User: How can a binder grip a helical surface where greasy side chains lie among charges of both signs? The target is triosephosphate isomerase from the Patescibacteria group, and the binder is a nanobody.

Target sequence: MKTLIIANWKMNPKSLKEAQELFEVVKAGVKKNKNVEVVICPPFMYLPALINKGLAIGAQNCHWEAQGAYTGEVSPAMLADAGAEYIILGHSERRRYLGETDEIINLKLKAALKARLKPIICIGEKEGEGIESVVENQLTKILVNIPGGQLKNIIIMYEPVWAISTTAGCKKCSPDEALSASLFIRRVIAKLYSRFFSDQITIVYGGSVDSKNIADYVVKAGLAGALVGAASLKAEEFIKIVKTL

Starting nanobody: QVQLVESGGGMVQPGGSLRLSCAASGFTIKYFNMAWVRRAPGKGPEWVSTIDAFEDSTYYADSVKGRFTISRDNAKNTLYLQMNSLKPEDTALYYCARNAGFRPEISLSGLDYWGQGTQVTVSS

Structure prediction before any mutation:
Amino acid sequence: MKTLIIANWKMNPKSLKEAQELFEVVKAGVKKNKNVEVVICPPFMYLPALINKGLAIGAQNCHWEAQGAYTGEVSPAMLADAGAEYIILGHSERRRYLGETDEIINLKLKAALKARLKPIICIGEKEGEGIESVVENQLTKILVNIPGGQLKNIIIMYEPVWAISTTAGCKKCSPDEALSASLFIRRVIAKLYSRFFSDQITIVYGGSVDSKNIADYVVKAGLAGALVGAASLKAEEFIKIVKTL
Amino acid sequence: QVQLVESGGGMVQPGGSLRLSCAASGFTIKYFNMAWVRRAPGKGPEWVSTIDAFEDSTYYADSVKGRFTISRDNAKNTLYLQMNSLKPEDTALYYCARNAGFRPEISLSGLDYWGQGTQVTVSS
């Protein structure tokens, strides 16, 4: 399976022209790499301009209904129709600023799978929280009524909230800590389903990464890839992350 | 930083018993498959035993089955090897090792960190 590198642009860049320029530079820089699948996740406003332009495109959110009286929302059906392939669900910023709960994320997950999108489910503990109690509870609630056969279509992103690069004074999550968390996540999935289904799930690292440390998480710690935030907005650095792999 | 420190080795007569301990630091032992490996004089490393992180299932080399018991105390972050009915051929440097993989291994495959070892000598 190819290593998965996901560019989470968050609420950036400020204009469509900048988005197209960033996309084209990144596409050109990574086109020779056959070992990595690159996914760009821009804001909604830029999705139609970037879809079917040579890199896989993901959304940063969706509503759980296919359509209806939900002013301002974008459904998984709309995203799939437009040609999006991936969707980020439950990112820590949405949990923190927009009040998303594990129950809401479960609804979005079911809808994304129904639309045949590849959901990237964000989980992780805050500073001072125990990974066992928090992460197990998140997984249990998010995966309610998800059949084991769907786990191969789900990407789990471990995002230690205390280590996100946009957090002032953030600590670093070591590659070994990320490995430990990934093994704990597989243990939880094996308990909820089986060892067989746990082996099929893709787990990526969502904390701070750059070209200097990416191999420690992917090659040494054995995670399936990374979701890259701030560094994804710097074309040269993002290309370097991909080329390191 | 990941460290594994073995203790409990020593000299013992044939038929005797020893309990080896491995103190782990820098990681949570509970989440990892853990192994004991030994190196007899003049020989390469030999896998001895593995304990599975998920269900605490245990696995043993044929040469030690029924005599050795691997266990762990997750609260103390410590791995153990209870060795009974010791034989002269059990004389070796015993290493505690961590496996980075999710699936339990009955071999030396996947062992990413090793301790310095503790000497066990079985002699009449």
């Amino acid at each position: 399976m190819k290593t998965l590198i996901i560019a989470n642009w968050k609420m950036n860049p400020k204009s469509l022209k900048e988005a197209q320029e960033l996309f084209e530079v990144v596409k050109a820089g990574v086109k020779k790499n056959k070992n990595v699948e690159v996914v760009i996740c821009p804001p909604f406003m830029y999705l139609p301009a970037l879809i079917n332009k040579g890199l896989a495109i993901g959304a940063q959110n969706c509503h759980w209904e296919a359509q209806g009286a939900y002013t301002g929302e974008v459904s998984p059906a709309m995203l799939a129709d437009a040609g999006a392939e991936y969707i980020i669900l439950g990112h820590s910023e949405r949990r923190r600023y927009l009040g998303e709960t594990d129950e809401i994320i479960n609804l979005k997950l079911k809808a994304a799978l129904k639309a045949r999108l590849k959901p990237i489910i964000c989980i992780g503990e805050k500073e001072g929280e125990g990974i066992e109690s928090v992460v197990e509870n998140q997984l249990t609630k998010i995966l309610v009524n998800i059949p084991g056969g769907q786990l191969k279509n789900i990407i789990i992103m471990y995002e230690p909230v205390w280590a996100i690069s946009t957090t002032a004074g953030c600590k670093k999550c070591s590659p070994d800590e990320a490995l430990s968390a990934s093994l704990f996540i597989r243990r939880v999935i094996a308990k909820l389903y089986s060892r067989f289904f746990s082996d099929q799930i893709t787990i990526v690292y969502g904390g701070s990464v750059d070209s200097k440390n990416i191999a420690d998480y992917v090659v040494k710690a054995g995670l399936a890839g990374a979701l890259v935030g701030a560094a994804s907005l710097k074309a040269e650095e993002f290309i370097k992350i991909v080329k390191t792999l | 930083q990941v460290q594994l420190v073995e203790s409990g080795g020593g000299m013992v007569q044939p038929g005797g018993s020893l309990r080896l301990s491995c103190a782990a630091s820098g990681f949570t032992i509970k989440y990892f498959n853990m192994a004991w490996v030994r190196r007899a004089p003049g020989k390469g490393p030999e896998w001895v035993s593995t304990i599975d992180a998920f269900e605490d299932s245990t696995y043993y080399a044929d040469s030690v089955k029924g005599r050795f018991t691997i266990s762990r105390d997750n609260a103390k972050n410590t791995l153990y090897l209870q060795m009974n009915s010791l034989k002269p051929e059990d004389t070796a440097l015993y290493y505690c090792a961590r496996n980075a993989g999710f699936r339990p291994e009955i071999s030396l495959s996947g062992l990413d960190y090793w301790g310095q070892g503790t000497q066990v000598t079985v002699s009449s």

Model: It has to cover the nonpolar patch while offering partners to the surrounding charges. Every structure and binding outcome here is computed, not measured. Numbering runs sequentially along each chain, not by an antibody scheme.

Initially, the binder's Tyr31 and Phe32 in CDR1, Phe54 in CDR2 and Phe102 in CDR3 cover the surface around target Leu183. Binder Lys30, Asp52, Arg98 and Arg103 form salt bridges with target Glu132, Arg195, Asp176 and Asp199, respectively. This design is the first running best.

User: True or false: the variant with p.Phe102Pro and p.Tyr113Phe binds less tightly than the running best.

Model: True, it is predicted to bind far less tightly. Binder Phe102 rests against target Leu183, Arg186, Arg195 and Ser198, and its backbone hydrogen-bonds to Arg195, whereas binder Tyr113 only grazes target Asp176. The variant has no reliable pose. Proline's loss of aromatic surface is the likelier cause, though this step doesn't separate the mutations.

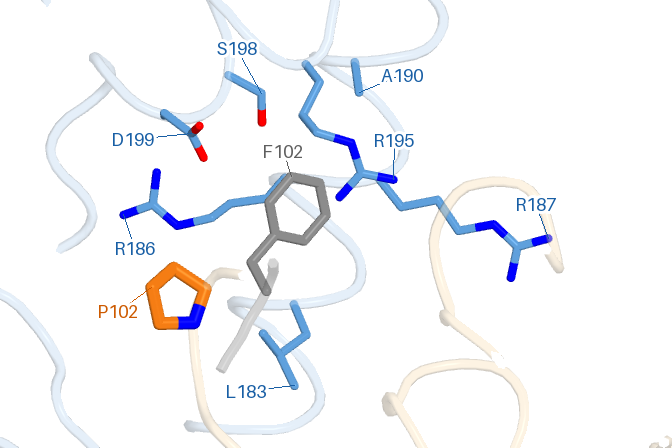
The p.Phe102Pro mutation overlaid on the earlier pose near target Leu183 and Arg195, with the old side chain gray, the new one orange and target residues blue. Dashes in these pictures mark polar contacts in a single prediction; the text goes by what most predictions agree on, which may be fewer bonds.

User: Summarise the binding consequence of p.Tyr31Arg.

Model: Reduced predicted binding. Binder Tyr31 hydrogen-bonds to target Glu132 and lies against both it and Phe184. Arginine could in principle pair with the glutamate, but the variant cannot be placed confidently, suggesting that charge is no substitute for the ring.

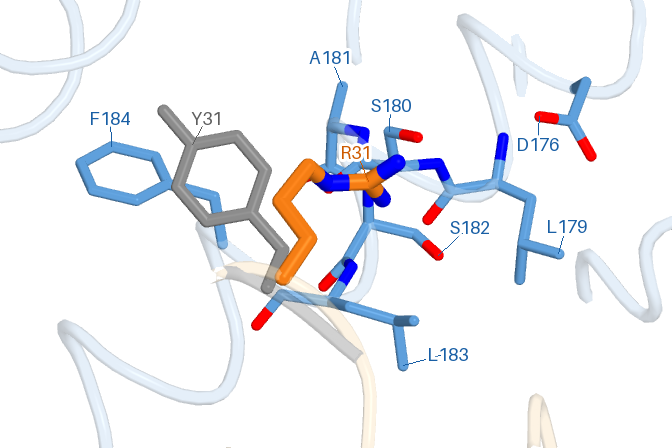
The p.Tyr31Arg mutation on the earlier pose, near target Ser180, Leu183 and Phe184.

User: How does binding shift, if at all, with p.Tyr31Asp and p.Arg98Ala?

Model: It shifts sharply downward in the prediction. No dependable pose emerges, but aspartate would replace the ring with a negative charge near target Glu132, and alanine cannot keep the salt bridge to target Asp176. Either could contribute.

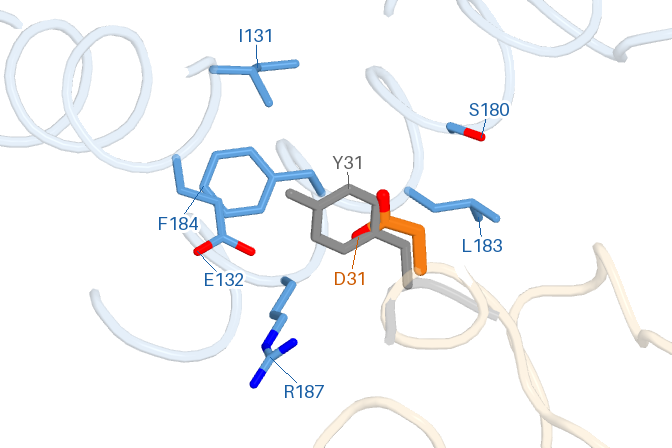
The p.Tyr31Asp mutation on the earlier pose, near target Glu132 and Phe184.

User: Is the variant with p.Asp52Tyr and p.Arg103His a stronger binder than the running best?

Model: No, it is predicted to be weaker. The original residues pair with target Arg195 and Asp199, and the variant's placement is uncertain. Tyrosine is neutral and histidine mostly so, which probably compromises both salt bridges.

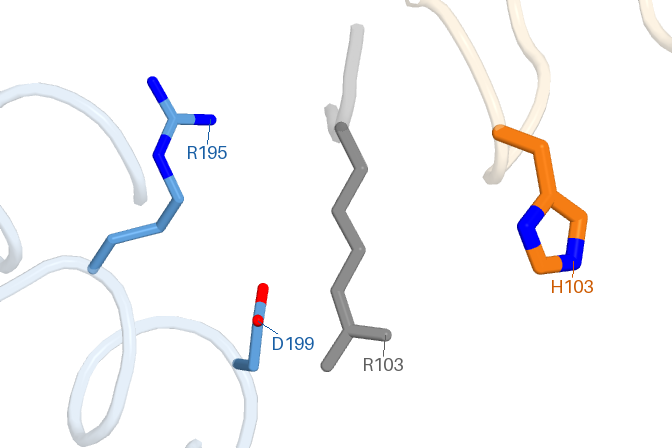
The p.Arg103His mutation on the earlier pose, beside target Arg195 and Asp199.

User: What's the likely effect of p.Tyr31Asp with p.Phe102Tyr?

Model: Likely a large loss in binding, with no trustworthy pose. Aspartate again risks repelling target Glu132, while tyrosine adds a hydroxyl to the ring beside target Leu183. Both variants carrying binder Asp31 fare badly, which casts suspicion on it without isolating it.

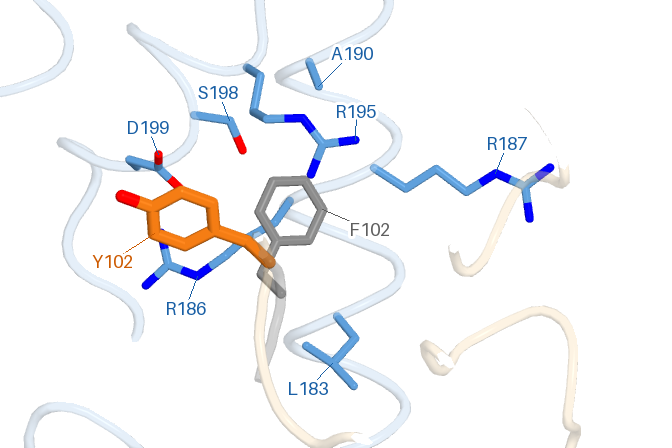
The p.Phe102Tyr mutation on the earlier pose, among target Leu183, Arg186 and Arg195.

User: True or false: the p.Phe102Trp variant binds less tightly than the running best.

Model: False; it is predicted to bind much more tightly and becomes the running best. Tryptophan keeps phenylalanine's contacts, extends to target Arg187 and Ala190, and hydrogen-bonds to target Asp199. Binder Ala53 also gains a backbone hydrogen bond to target Arg187. The larger indole appears to fill the site better, and its NH offers a donor that phenylalanine lacks.

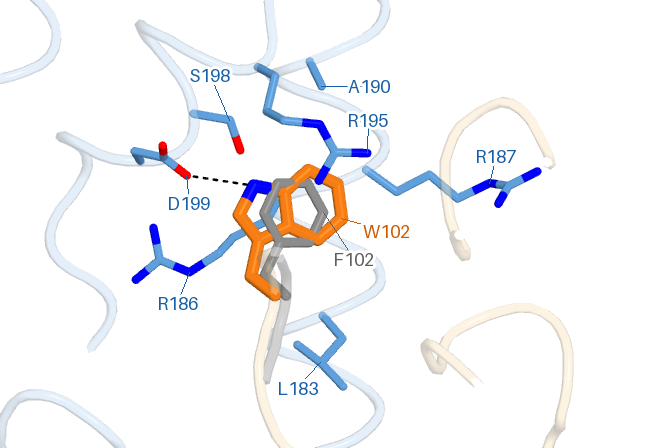
The p.Phe102Trp mutation among target Leu183, Arg187, Ala190 and Asp199.

User: Summarise what p.Asp52Ser does to binding.

Model: Greatly reduced binding is predicted. Binder Asp52 forms a salt bridge with target Arg195, and the serine variant has no convincing pose. This single mutation suggests that a small polar group cannot replace the negative charge.

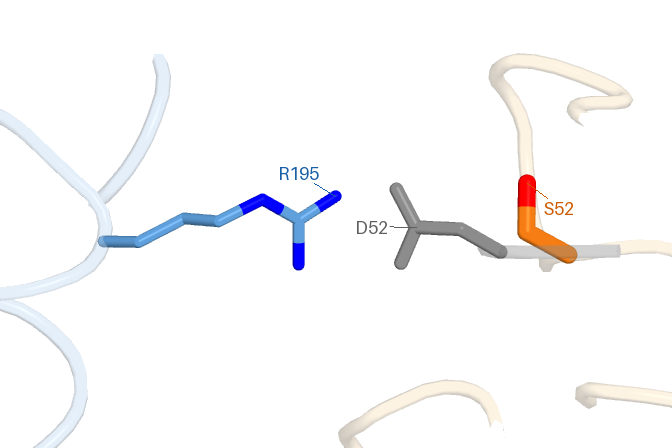
The p.Asp52Ser mutation beside target Arg195.

User: Can you tell me how binding shifts, if at all, with p.Glu55Asp and p.Gly101Lys?

Model: Predicted binding shifts upward, and both mutations join the running best. Binder Glu55 has no consistent target contact, while Asp55 just brushes target Arg195. Binder Lys101, like the glycine before it, only skims target Leu183. Binder Phe54 picks up packing against target Arg187, so the benefit may be indirect, but neither mutation can be credited alone.

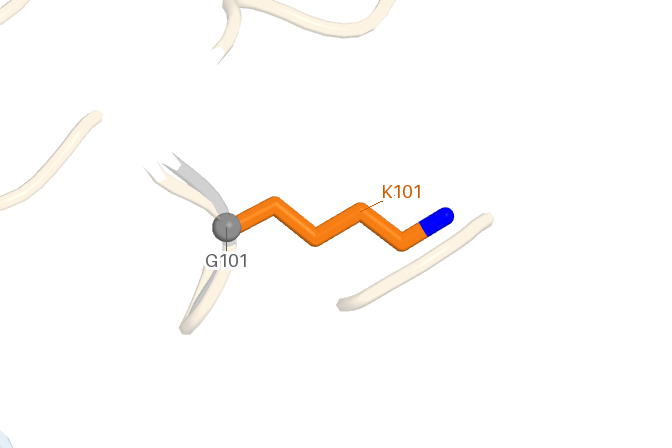
The p.Gly101Lys mutation, with no target residue close enough to draw.

User: Is the variant with p.Phe32Tyr and p.Trp102Val a stronger binder than the running best?

Model: No, it is modelled as far weaker. Binder Tyr32 keeps the packing against target Leu179, Ser180 and Leu183 and adds a hydrogen bond to Ser180. Valine, however, packs only against target Arg186, with a backbone hydrogen bond to Arg195, giving up tryptophan's broad coverage and its bond to target Asp199. Binder Phe54 and Arg103 lose packing too. Removing the indole is the probable cause, although a cost from tyrosine cannot be excluded.

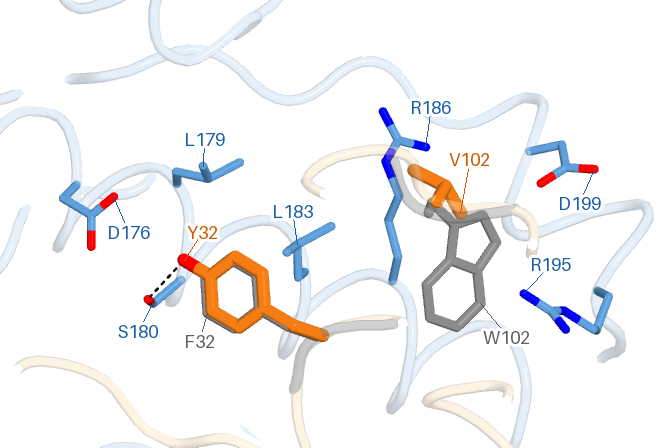
The p.Trp102Val and p.Phe32Tyr mutations, with target Ser180, Leu183, Arg186 and Arg195.

User: What's the likely effect of p.Arg98Lys?

Model: Likely a large loss in binding. Binder Arg98 pairs with target Asp176, and although lysine keeps the charge, the variant cannot be positioned reliably. The pairing may need arginine's reach or its flat group of hydrogen-bond donors.

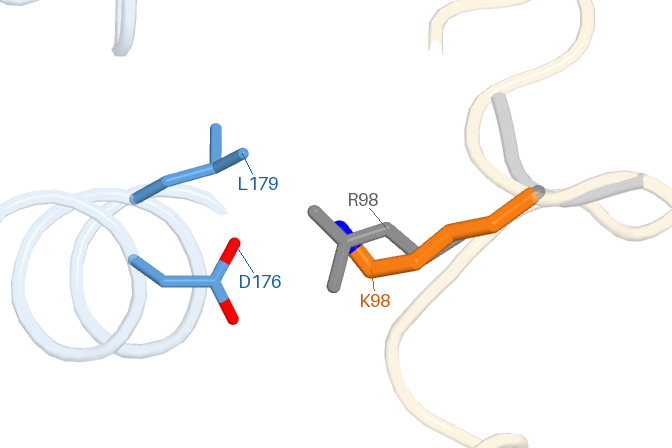
The p.Arg98Lys mutation on the earlier pose, near target Asp176 and Leu179.

User: True or false: the variant with p.Asp52Tyr alone binds less tightly than the running best.

Model: True, far less tightly by prediction. The carboxylate that pairs with target Arg195 is gone, and the pose is uncertain. Since small serine and bulky tyrosine both fare badly, lost charge is a better explanation than size.

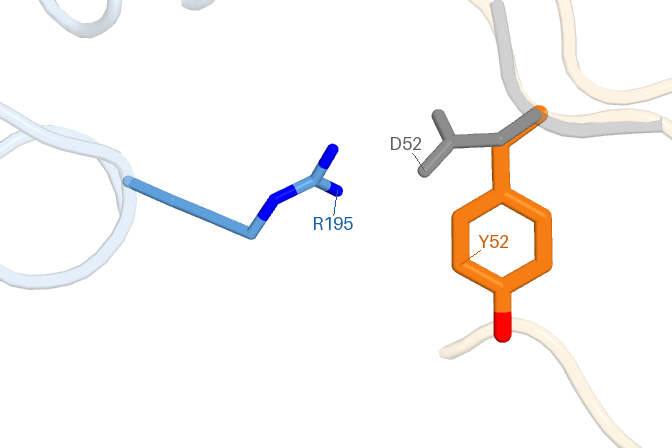
The p.Asp52Tyr mutation on the earlier pose, beside target Arg195.

User: Summarise the binding consequence of p.Pro104Gly.

Model: Reduced binding is expected. Binder Pro104 lightly touches target Arg195, glycine makes no lasting contact, and binder Phe54 loses its packing against target Arg187. Proline restricts the backbone while glycine frees it, so a looser CDR3 may be responsible.

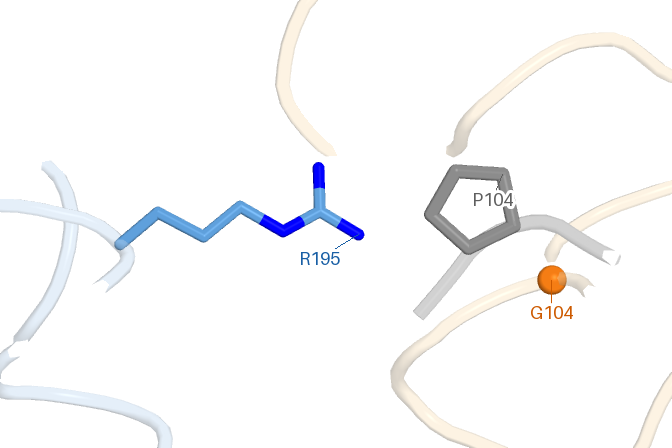
The p.Pro104Gly mutation near target Arg195.

User: How does binding shift, if at all, with p.Ala53Val?

Model: Computed binding shifts downward. Binder Ala53 has a backbone hydrogen bond to target Arg187, whereas valine hardly reaches that residue. Binder Arg103 also loses packing against target Asp199. The branched side chain may keep the backbone from sitting close enough.

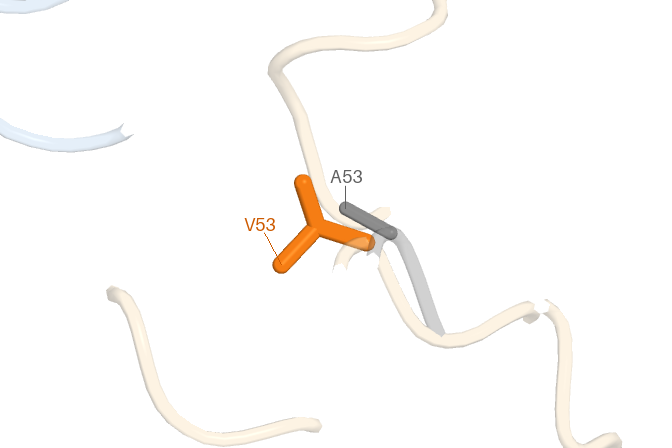
The p.Ala53Val mutation, with no target residue near enough to show.

User: Is the p.Ile29Phe variant a stronger binder than the running best?

Model: Yes, it is predicted to be stronger and becomes the running best. Neither side chain makes steady contact with the target, but nearby binder Tyr31 gains packing against target Ser180 and Arg187. Phenylalanine plausibly supports CDR1 in a shape that presents the tyrosine better.

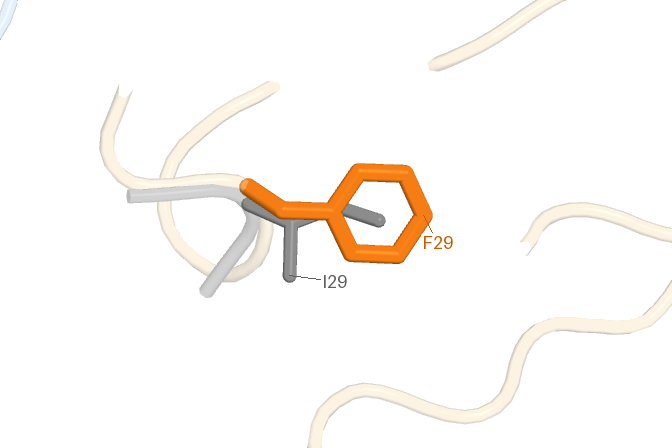
The p.Ile29Phe mutation, with no target residue within drawing range.

User: What's the likely effect of p.Ala100Gly?

Model: Likely no real change in binding, so the running best keeps alanine. Binder Ala100 sits against target Leu179, while glycine only grazes Leu179 and Leu183. The methyl group's contact seems to contribute little.

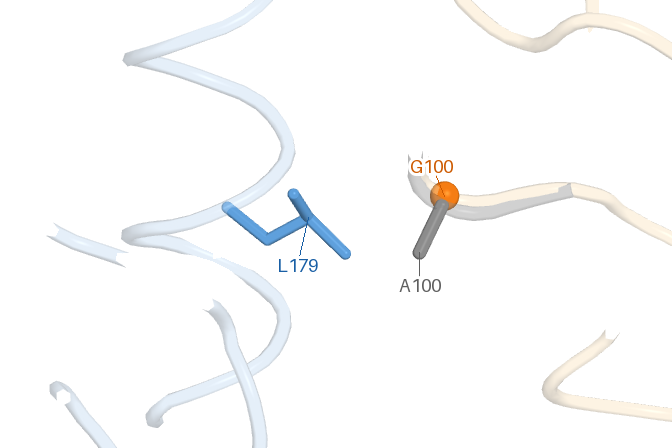
The p.Ala100Gly mutation beside target Leu179.

User: True or false: the p.Phe54Gln variant binds less tightly than the running best.

Model: True, its predicted binding is weaker. Binder Phe54 spans target Arg187, Ala190, Lys191 and Arg195, and glutamine retains only Arg195. Binder Trp102 also loses its backbone hydrogen bond to that arginine, and binder Arg103 no longer packs against it, though their like charges are no longer close. A flat ring probably suits the hydrocarbon stems of these basic residues better than a flexible amide does.

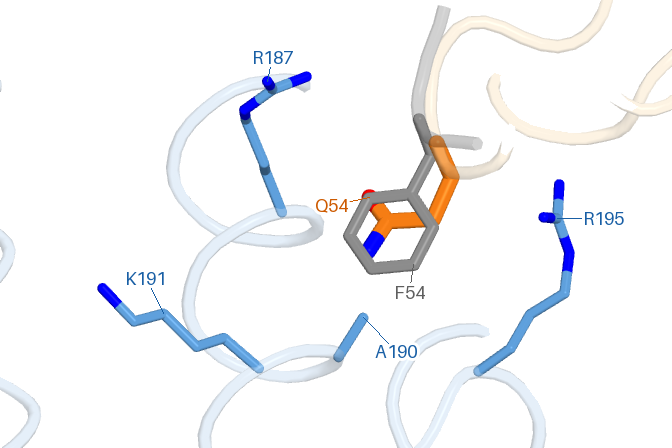
The p.Phe54Gln mutation among target Arg187, Ala190, Lys191 and Arg195.

User: Which design ranks best overall?

Model: The one carrying p.Ile29Phe, p.Glu55Asp, p.Gly101Lys and p.Phe102Trp. Its predicted binding is far better than the starting design's, and its interface is modelled with confidence.

Its sequence: QVQLVESGGGMVQPGGSLRLSCAASGFTFKYFNMAWVRRAPGKGPEWVSTIDAFDDSTYYADSVKGRFTISRDNAKNTLYLQMNSLKPEDTALYYCARNAKWRPEISLSGLDYWGQGTQVTVSS

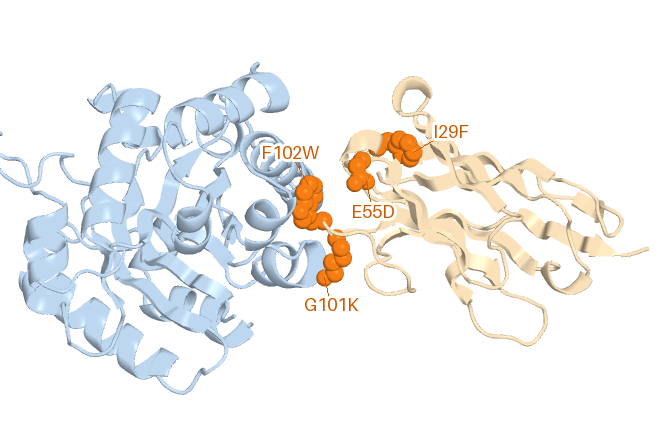
The whole final complex, with the target pale blue, the binder pale orange and side chains that differ from the start as orange spheres.

User: What does this target want from a binder?

Model: The predictions favor aromatic rings laid across the helices. On the binder, that means tryptophan at 102, reaching from target Leu183 to Asp199; phenylalanine at 54, against the arginine and lysine stems; and tyrosine at 31, meeting target Glu132 and Phe184. Binder Phe32 covers target Leu179 and Leu183, though no step changes it alone.

Around the rings, they favor well-matched charges, especially binder Asp52 for target Arg195 and binder Arg98 for target Asp176. Binder Lys30 and Arg103 keep their salt bridges, but their separate worth is untested. In supporting positions, the binder does best with Phe29, a small Ala53, a rigid Pro104 and the Asp55 and Lys101 pair, while position 100 tolerates alanine or glycine.

The predictions disfavor replacing the rings at 31, 54 or 102 with nonaromatic residues, neutralizing 52, swapping arginine for lysine at 98, and putting valine at 53 or glycine at 104.